# Nanobody design against a lactococcin 972 family bacteriocin

The target is a lactococcin 972 family bacteriocin from Stephania japonica, possibly a single domain of it.

Target sequence: MLLMVTTLAFVALTMSPGAYASHLVVYSGHYYTGDSEDIGACGCTNIPYHGSYKYYAEGQSTRLYNQGDCQGVAHTTLSTNQNSEMETGFGWNSAFIVC

Starting nanobody, numbered sequentially rather than by an antibody scheme: QVQLVESGGGLVQAGDSLTLSCAASGRTSNIVAMGWFRQHPGKEREFVASINRRDGKTYYADSVKGRFTISRDDVKNMVYLQMNSLKPEDTAVYYCAAGDFPWRPERPNYYDYWGQGTQVTVSS

Backbone model:
Amino acid sequence: MLLMVTTLAFVALTMSPGAYASHLVVYSGHYYTGDSEDIGACGCTNIPYHGSYKYYAEGQSTRLYNQGDCQGVAHTTLSTNQNSEMETGFGWNSAFIVC
Amino acid sequence: QVQLVESGGGLVQAGDSLTLSCAASGRTSNIVAMGWFRQHPGKEREFVASINRRDGKTYYADSVKGRFTISRDDVKNMVYLQMNSLKPEDTAVYYCAAGDFPWRPERPNYYDYWGQGTQVTVSS
């Protein structure tokens, strides 16, 4: 009876939903204009543009630092989708995406 | 900056066809992904279909493949969902969504803009 087996289950370790990093997209212009860079790597990345940003969360946190190379104490942590609404840009120089 | 307005929902019988439309207005030039999600009563939104404006690729949930077709009119900034062979299980509020990036078109968190939703009810 049981022979119909099976089934089978694919091995759970092949599904790693947490393998995807969140995305911090930074723009050189205000209101998501100009050149842009997608910061999606886990760990620390220096931020090349400071005009505006969109943050697309994948369930992780992203720590934002005033200094480069993620030095010092994180100024702000993003944990959910969040986009800038500022007319003047932002001052963060590096981001640490926690995976 | 971008508004999405759905239309075309309604009450139909199992086996019928229905076409949903979504009109996009505002600052639409950066939109790359456009698609449809649906929400059954008491459940989270689930992916239905998406189209990538840059390369024309389409993506469908397994539950609608072969029955639903997504298409788009770039000049009018419209996206359409042709729904054929409707089943009671297709009953849901259907939402149009749009985003600037084509990442993982099945994940709602990558869509920046959402319509108000249109009800589709399929009676048996």

All structures and effects on binding described here are computer predictions, not laboratory measurements.

## 1. What does D100S do?

The variant ranks worse than the starting design, which is kept. Asp100, in the binder's CDR3, forms a salt bridge with target Lys54. Neutral serine cannot supply that charge pairing, which may be why no reliable pose emerges.

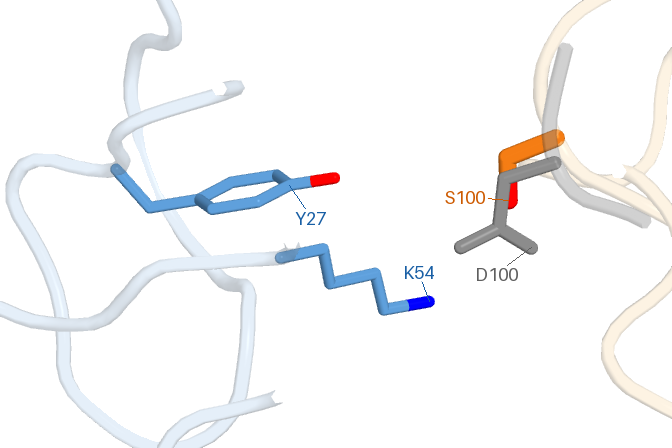
D100S near target Tyr27 and Lys54, with the old side chain gray, the new one orange and target residues blue. Here and below, any dashes link polar atoms that lie close in one sampled model; the text follows the consensus of the predictions, so the two can differ.

## 2. How does P102L fare?

The modelled interface improves, and the change is kept. Neither residue holds a steady target contact, but its CDR3 neighbors gain some: Trp103 hydrogen-bonds to target Asp38, and Glu106 and Arg107 engage target Tyr20. Binder Tyr110 loses a hydrogen bond to target Glu58. Removing proline's backbone constraint may let the loop settle differently.

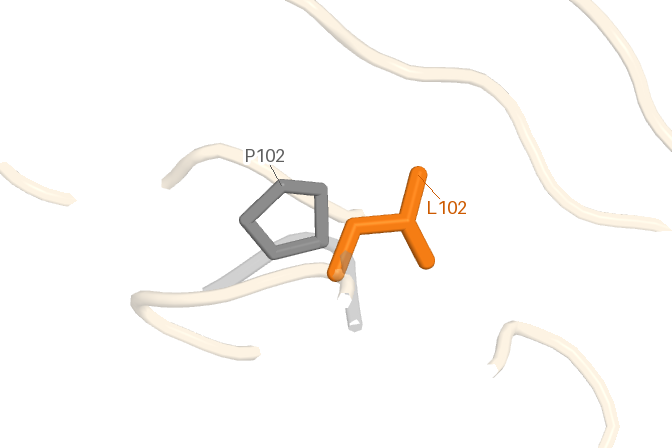
P102L, with no target residue close enough to draw.

## 3. What follows from K57S?

It ranks worse than the best design so far. This CDR2 position has no stable target contact with either side chain. Binder Glu106 loses its hydrogen bond to target Tyr20, so any effect seems indirect.

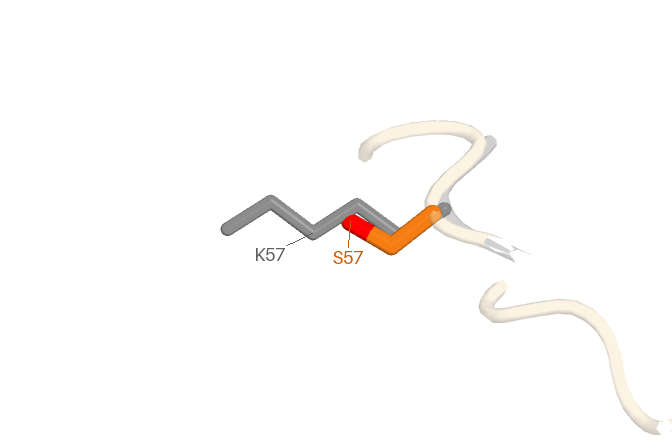
K57S, with no target residue in range.

## 4. What happens with Y110H?

The variant is predicted to bind more weakly. In CDR3, Tyr110 lies against target His23, Tyr56 and Glu58 and hydrogen-bonds to the backbone of Ala21. Histidine leaves the pose uncertain, perhaps because its smaller ring cannot reproduce that fit.

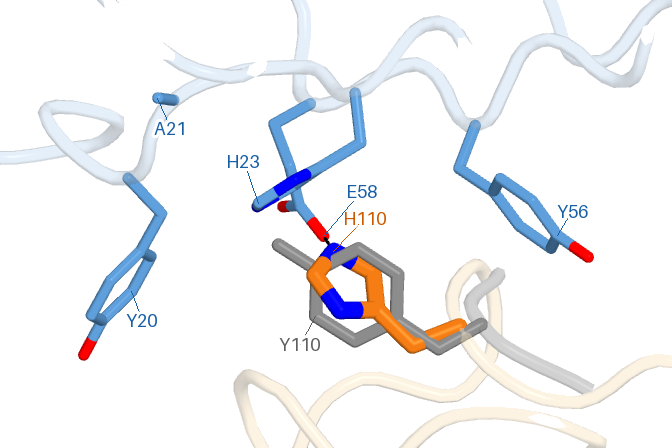
Y110H beside target Tyr20, Ala21, His23, Tyr56 and Glu58.

## 5. What does A33V + R54K do?

The pair ranks worse and yields no dependable pose. Neither Ala33 in CDR1 nor Arg54 in CDR2 has a steady hold on the target, so the contacts do not explain the decline.

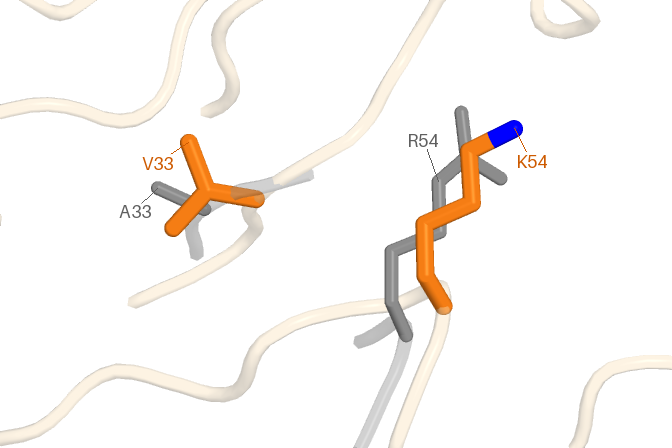
A33V + R54K, with no target residue near enough to show.

## 6. How does R54K + K57S fare?

The ranking is essentially unchanged, and the pair is not adopted. Both CDR2 positions remain without lasting target contacts, while binder Asp112 stops packing against target Lys54. Since K57S alone ranks worse, its effect apparently depends on context.

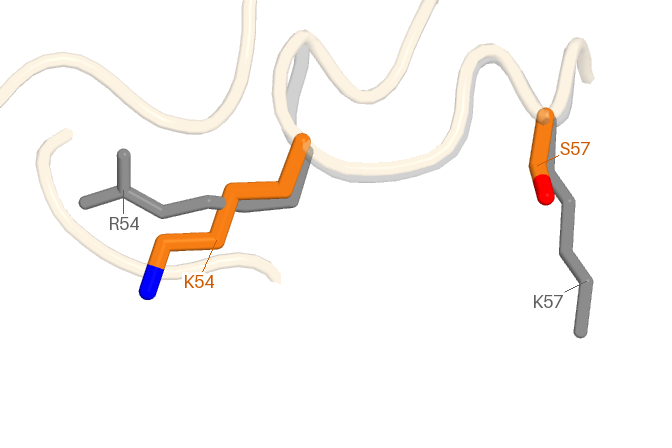
R54K + K57S, with no target residue in range.

## 7. What follows from R107P + Y110F?

Predicted binding is much weaker, with no trustworthy pose. In CDR3, Arg107 rests against target Tyr20 and forms a salt bridge with Glu58. Proline removes that charge and constrains the backbone, while phenylalanine removes the hydroxyl of binder Tyr110. Either change could be responsible.

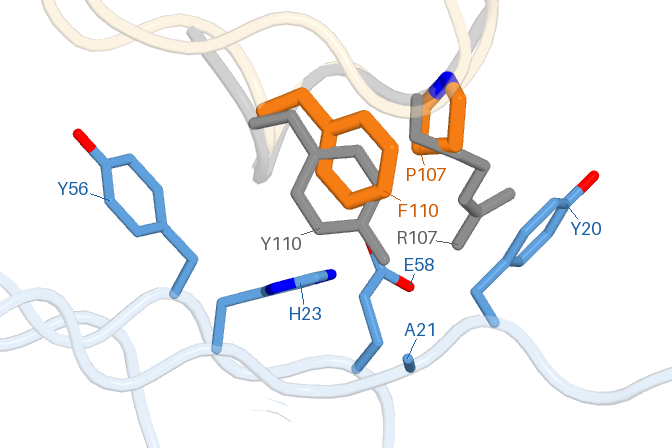
R107P + Y110F laid onto the earlier pose, with target Tyr20, Ala21, His23, Tyr56 and Glu58.

## 8. What happens with N30I?

The modelled interface deteriorates. Asn30 in CDR1 only grazes target Tyr32, yet hydrophobic isoleucine leaves the binder's placement in doubt. So slight a contact offers little explanation.

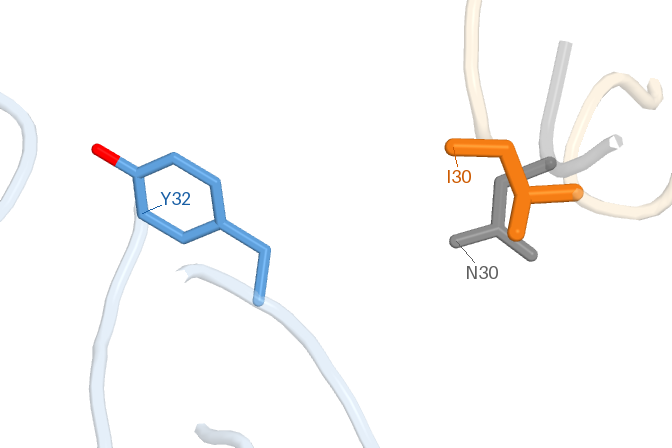
N30I next to target Tyr32.

## 9. What does G56K + E106R do?

This variant ranks worse. Position 56 in CDR2 makes no steady contact before or after. In CDR3, Glu106 packs against and hydrogen-bonds to target Tyr20, and arginine does neither. Binder Arg107 also leaves Tyr20, and binder Tyr110 trades its bond to target Ala21 for one to Glu58. A loosened grip around Tyr20 is a plausible cause, though neither change is tested alone.

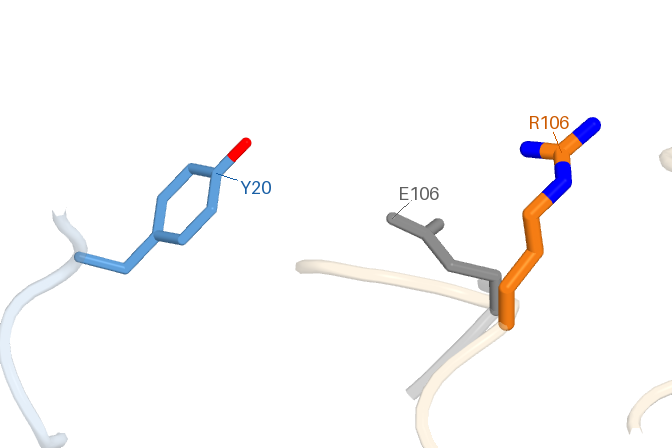
E106R beside target Tyr20.

## 10. How does W103M + R107V fare?

It ranks far worse, and the pose is unresolved. Binder Trp103 covers target His23, Val25, Asp38 and Tyr56 and hydrogen-bonds to Asp38. Methionine lacks both its broad ring and its hydrogen-bond donor, while valine cannot replace Arg107's salt bridge to target Glu58. Both losses may contribute.

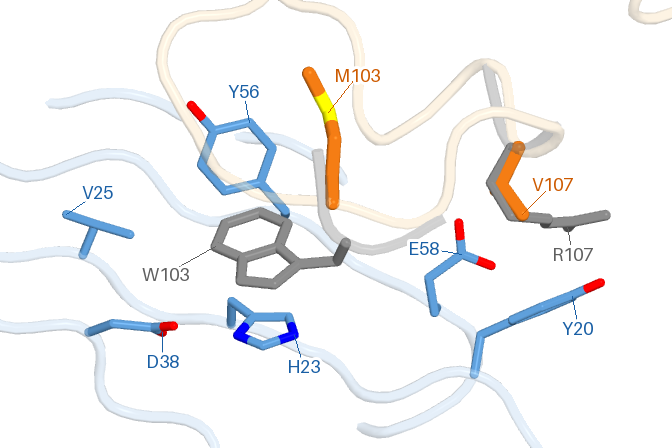
W103M + R107V laid onto the earlier pose, with target Tyr20, His23, Val25, Asp38, Tyr56 and Glu58.

## 11. What follows from F101Y?

The variant is expected to bind more weakly. Phe101 in CDR3 sits against Val25 and Tyr56 on the target's strands. Tyrosine adds only a hydroxyl, yet no convincing pose results, suggesting that this hydrophobic spot poorly accommodates the extra polar group.

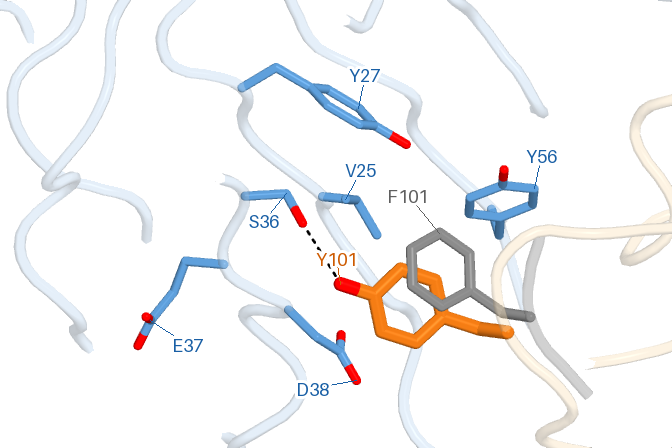
F101Y among target Val25, Tyr27, Ser36, Glu37, Asp38 and Tyr56.

## 12. What happens with Y110W?

The modelled interface deteriorates sharply, leaving no reliable pose. Tryptophan is bulkier than binder Tyr110 and probably cannot match its packing or its bond to target Ala21. Together with the histidine result, this suggests that an aromatic ring alone is not enough.

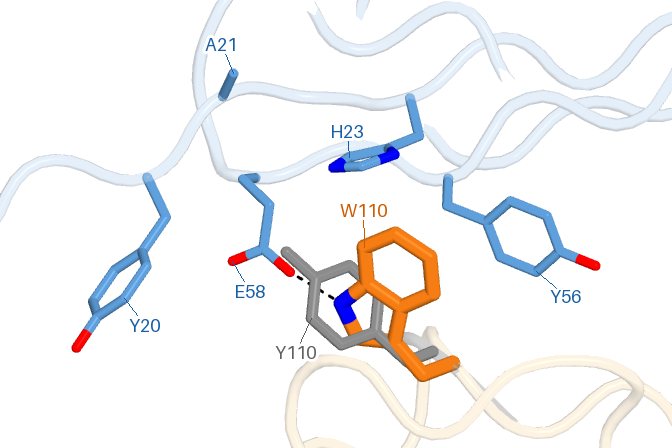
Y110W beside target Tyr20, Ala21, His23, Tyr56 and Glu58.

## 13. What does R104D do?

It ranks far worse. Arg104 in CDR3 leans on target Tyr20, whereas aspartate leaves the placement uncertain. A short, negatively charged side chain may be a poor partner for that aromatic ring.

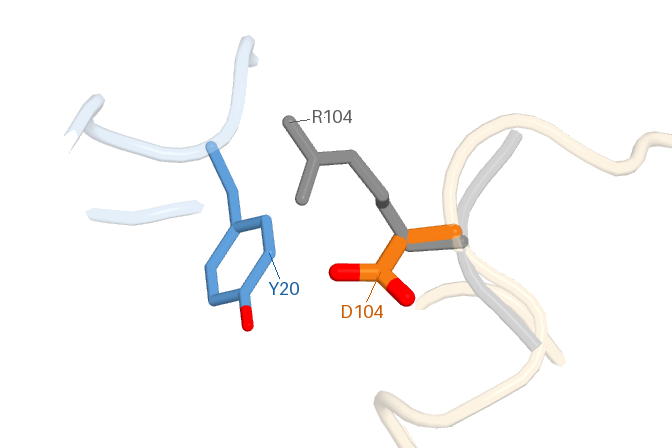
R104D laid onto the earlier pose, with target Tyr20.

## 14. How does R104A fare?

The variant is predicted to bind much more tightly and becomes the best design so far. Alanine still touches target Tyr20, so that contact needs neither arginine's length nor its charge. Binder Asp112 loses its packing against target Lys54, and binder Tyr113 its hydrogen bond to the same residue. These losses do not explain the gain, but a small, neutral side chain may fit more easily beside Tyr20.

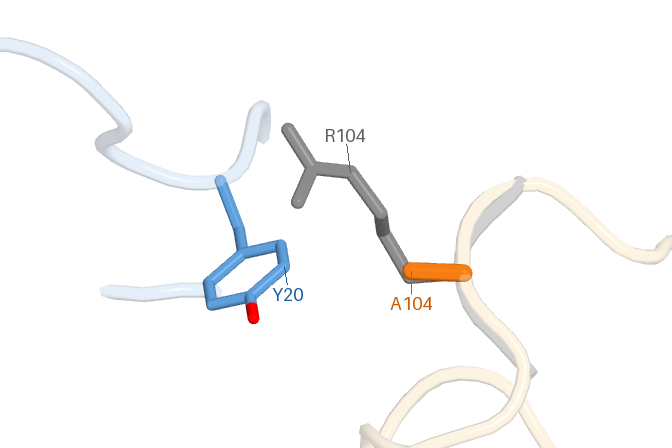
R104A next to target Tyr20.

## 15. What follows from A33V + N52D?

The pair ranks better and is carried forward. Neither position, in CDR1 and CDR2 respectively, contacts the target steadily before or after, so any benefit is presumably indirect. A33V also appears in a pair that ranks worse, and neither change can be credited individually.

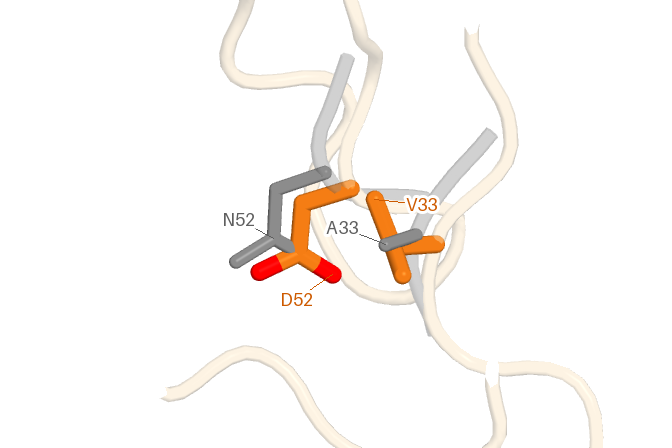
A33V + N52D, with no target residue close enough to draw.

## 16. What happens with N109W?

Predicted binding becomes much weaker. Asn109 in CDR3 hydrogen-bonds to the backbone of target Ala57 and, through its own backbone, to target Asn81. Tryptophan loses both bonds and instead lies against target Glu58, which binder Arg107 no longer packs against. Added bulk seems a poor substitute for well-placed hydrogen bonds.

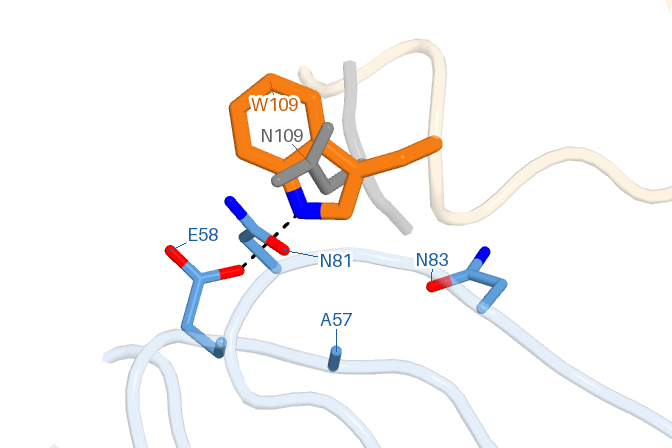
N109W near target Ala57, Glu58, Asn81 and Asn83.

## 17. What does R107K + D112M do?

The variant ranks far worse and has no dependable pose. Asp112 in CDR3 forms a salt bridge with target Lys54 and a hydrogen bond with Tyr56, which nonpolar methionine is ill-equipped to replace. Lysine keeps binder Arg107's charge but may meet target Glu58 differently. Their separate effects are unknown.

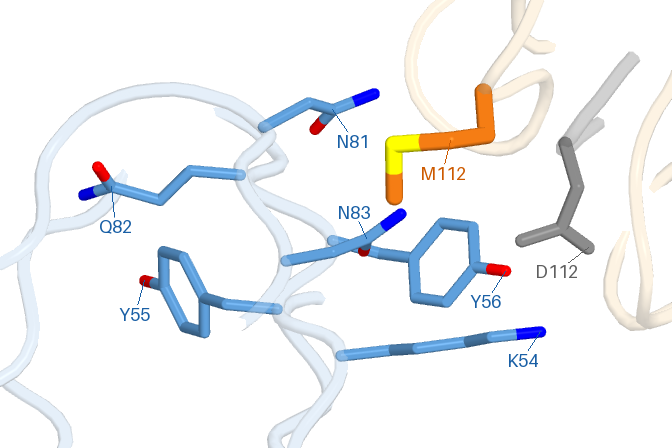
D112M near target Lys54, Tyr55, Tyr56, Asn81, Gln82 and Asn83.

## 18. How does F101L + R107D fare?

The modelled interface deteriorates greatly, and the pose is uncertain. Leucine lacks the flat ring that binder Phe101 sets against target Val25 and Tyr56. Aspartate at binder position 107 would face target Glu58 with a like charge. Lost packing, repulsion or both could explain the result.

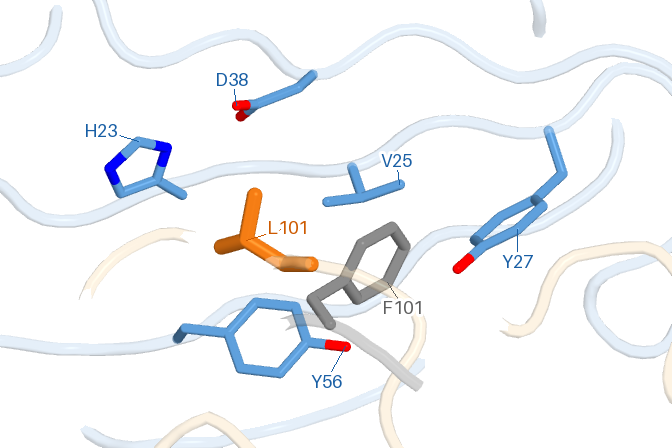
F101L among target His23, Val25, Tyr27, Asp38 and Tyr56.

## 19. What follows from E106I + Y113D?

It ranks worse and is set aside. Isoleucine preserves binder Glu106's packing against target Tyr20 but loses the hydrogen bond. Tyr113 in CDR3 only brushes target Lys54, and aspartate forms no steady contact despite its complementary charge. The missing bond may matter, though the pairing leaves that unproven.

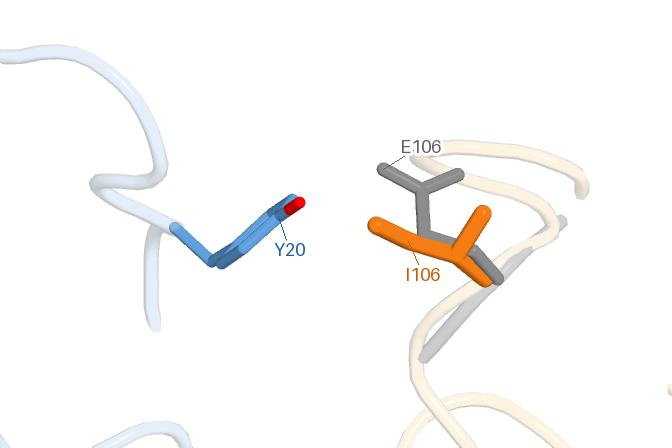
E106I beside target Tyr20.

## What does this target want from a binder?

The best design overall carries A33V + N52D + P102L + R104A. It ranks far better than the start, and its interface is predicted with confidence.

Final sequence: QVQLVESGGGLVQAGDSLTLSCAASGRTSNIVVMGWFRQHPGKEREFVASIDRRDGKTYYADSVKGRFTISRDDVKNMVYLQMNSLKPEDTAVYYCAAGDFLWAPERPNYYDYWGQGTQVTVSS

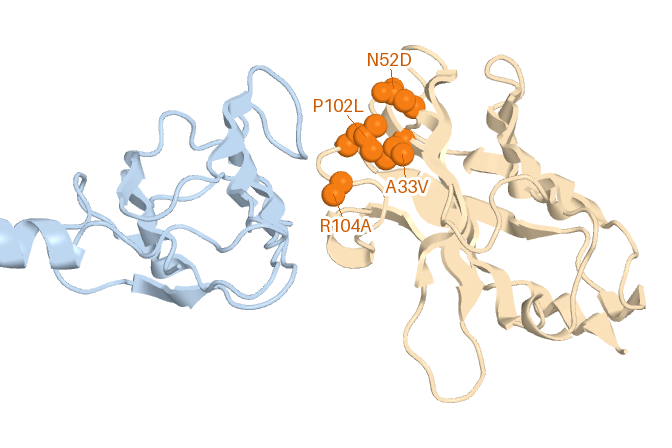
The final complex, with the target pale blue, the binder pale orange and the changed side chains as orange spheres.

The predictions favor an interface carried by CDR3, with an aromatic center. Binder Phe101 and Trp103 cover target Val25 and Tyr56, with Trp103 also reaching His23 and Asp38. Binder Tyr110 lies against target Tyr20, His23, Tyr56 and Glu58 and bonds to Ala21. Neither smaller nor larger replacements rank as well at these positions.

Around that center, the predictions favor matched polar groups: binder Asp100 and Asp112 for target Lys54, Arg107 for target Glu58, Glu106 for target Tyr20, and Asn109 for target Ala57 and Asn81. The evidence for binder positions 103, 106, 107 and 112 comes from paired changes and is less certain.

The modelled gains leave those contact residues intact. They come from small, neutral alanine at binder position 104, leucine in place of proline at 102, and the Val33 and Asp52 pair outside the direct contacts. On these predictions, avoid aspartate at 104, a bulky ring at 109, reshaping the aromatic side chains, and removing or reversing the charges that form salt bridges.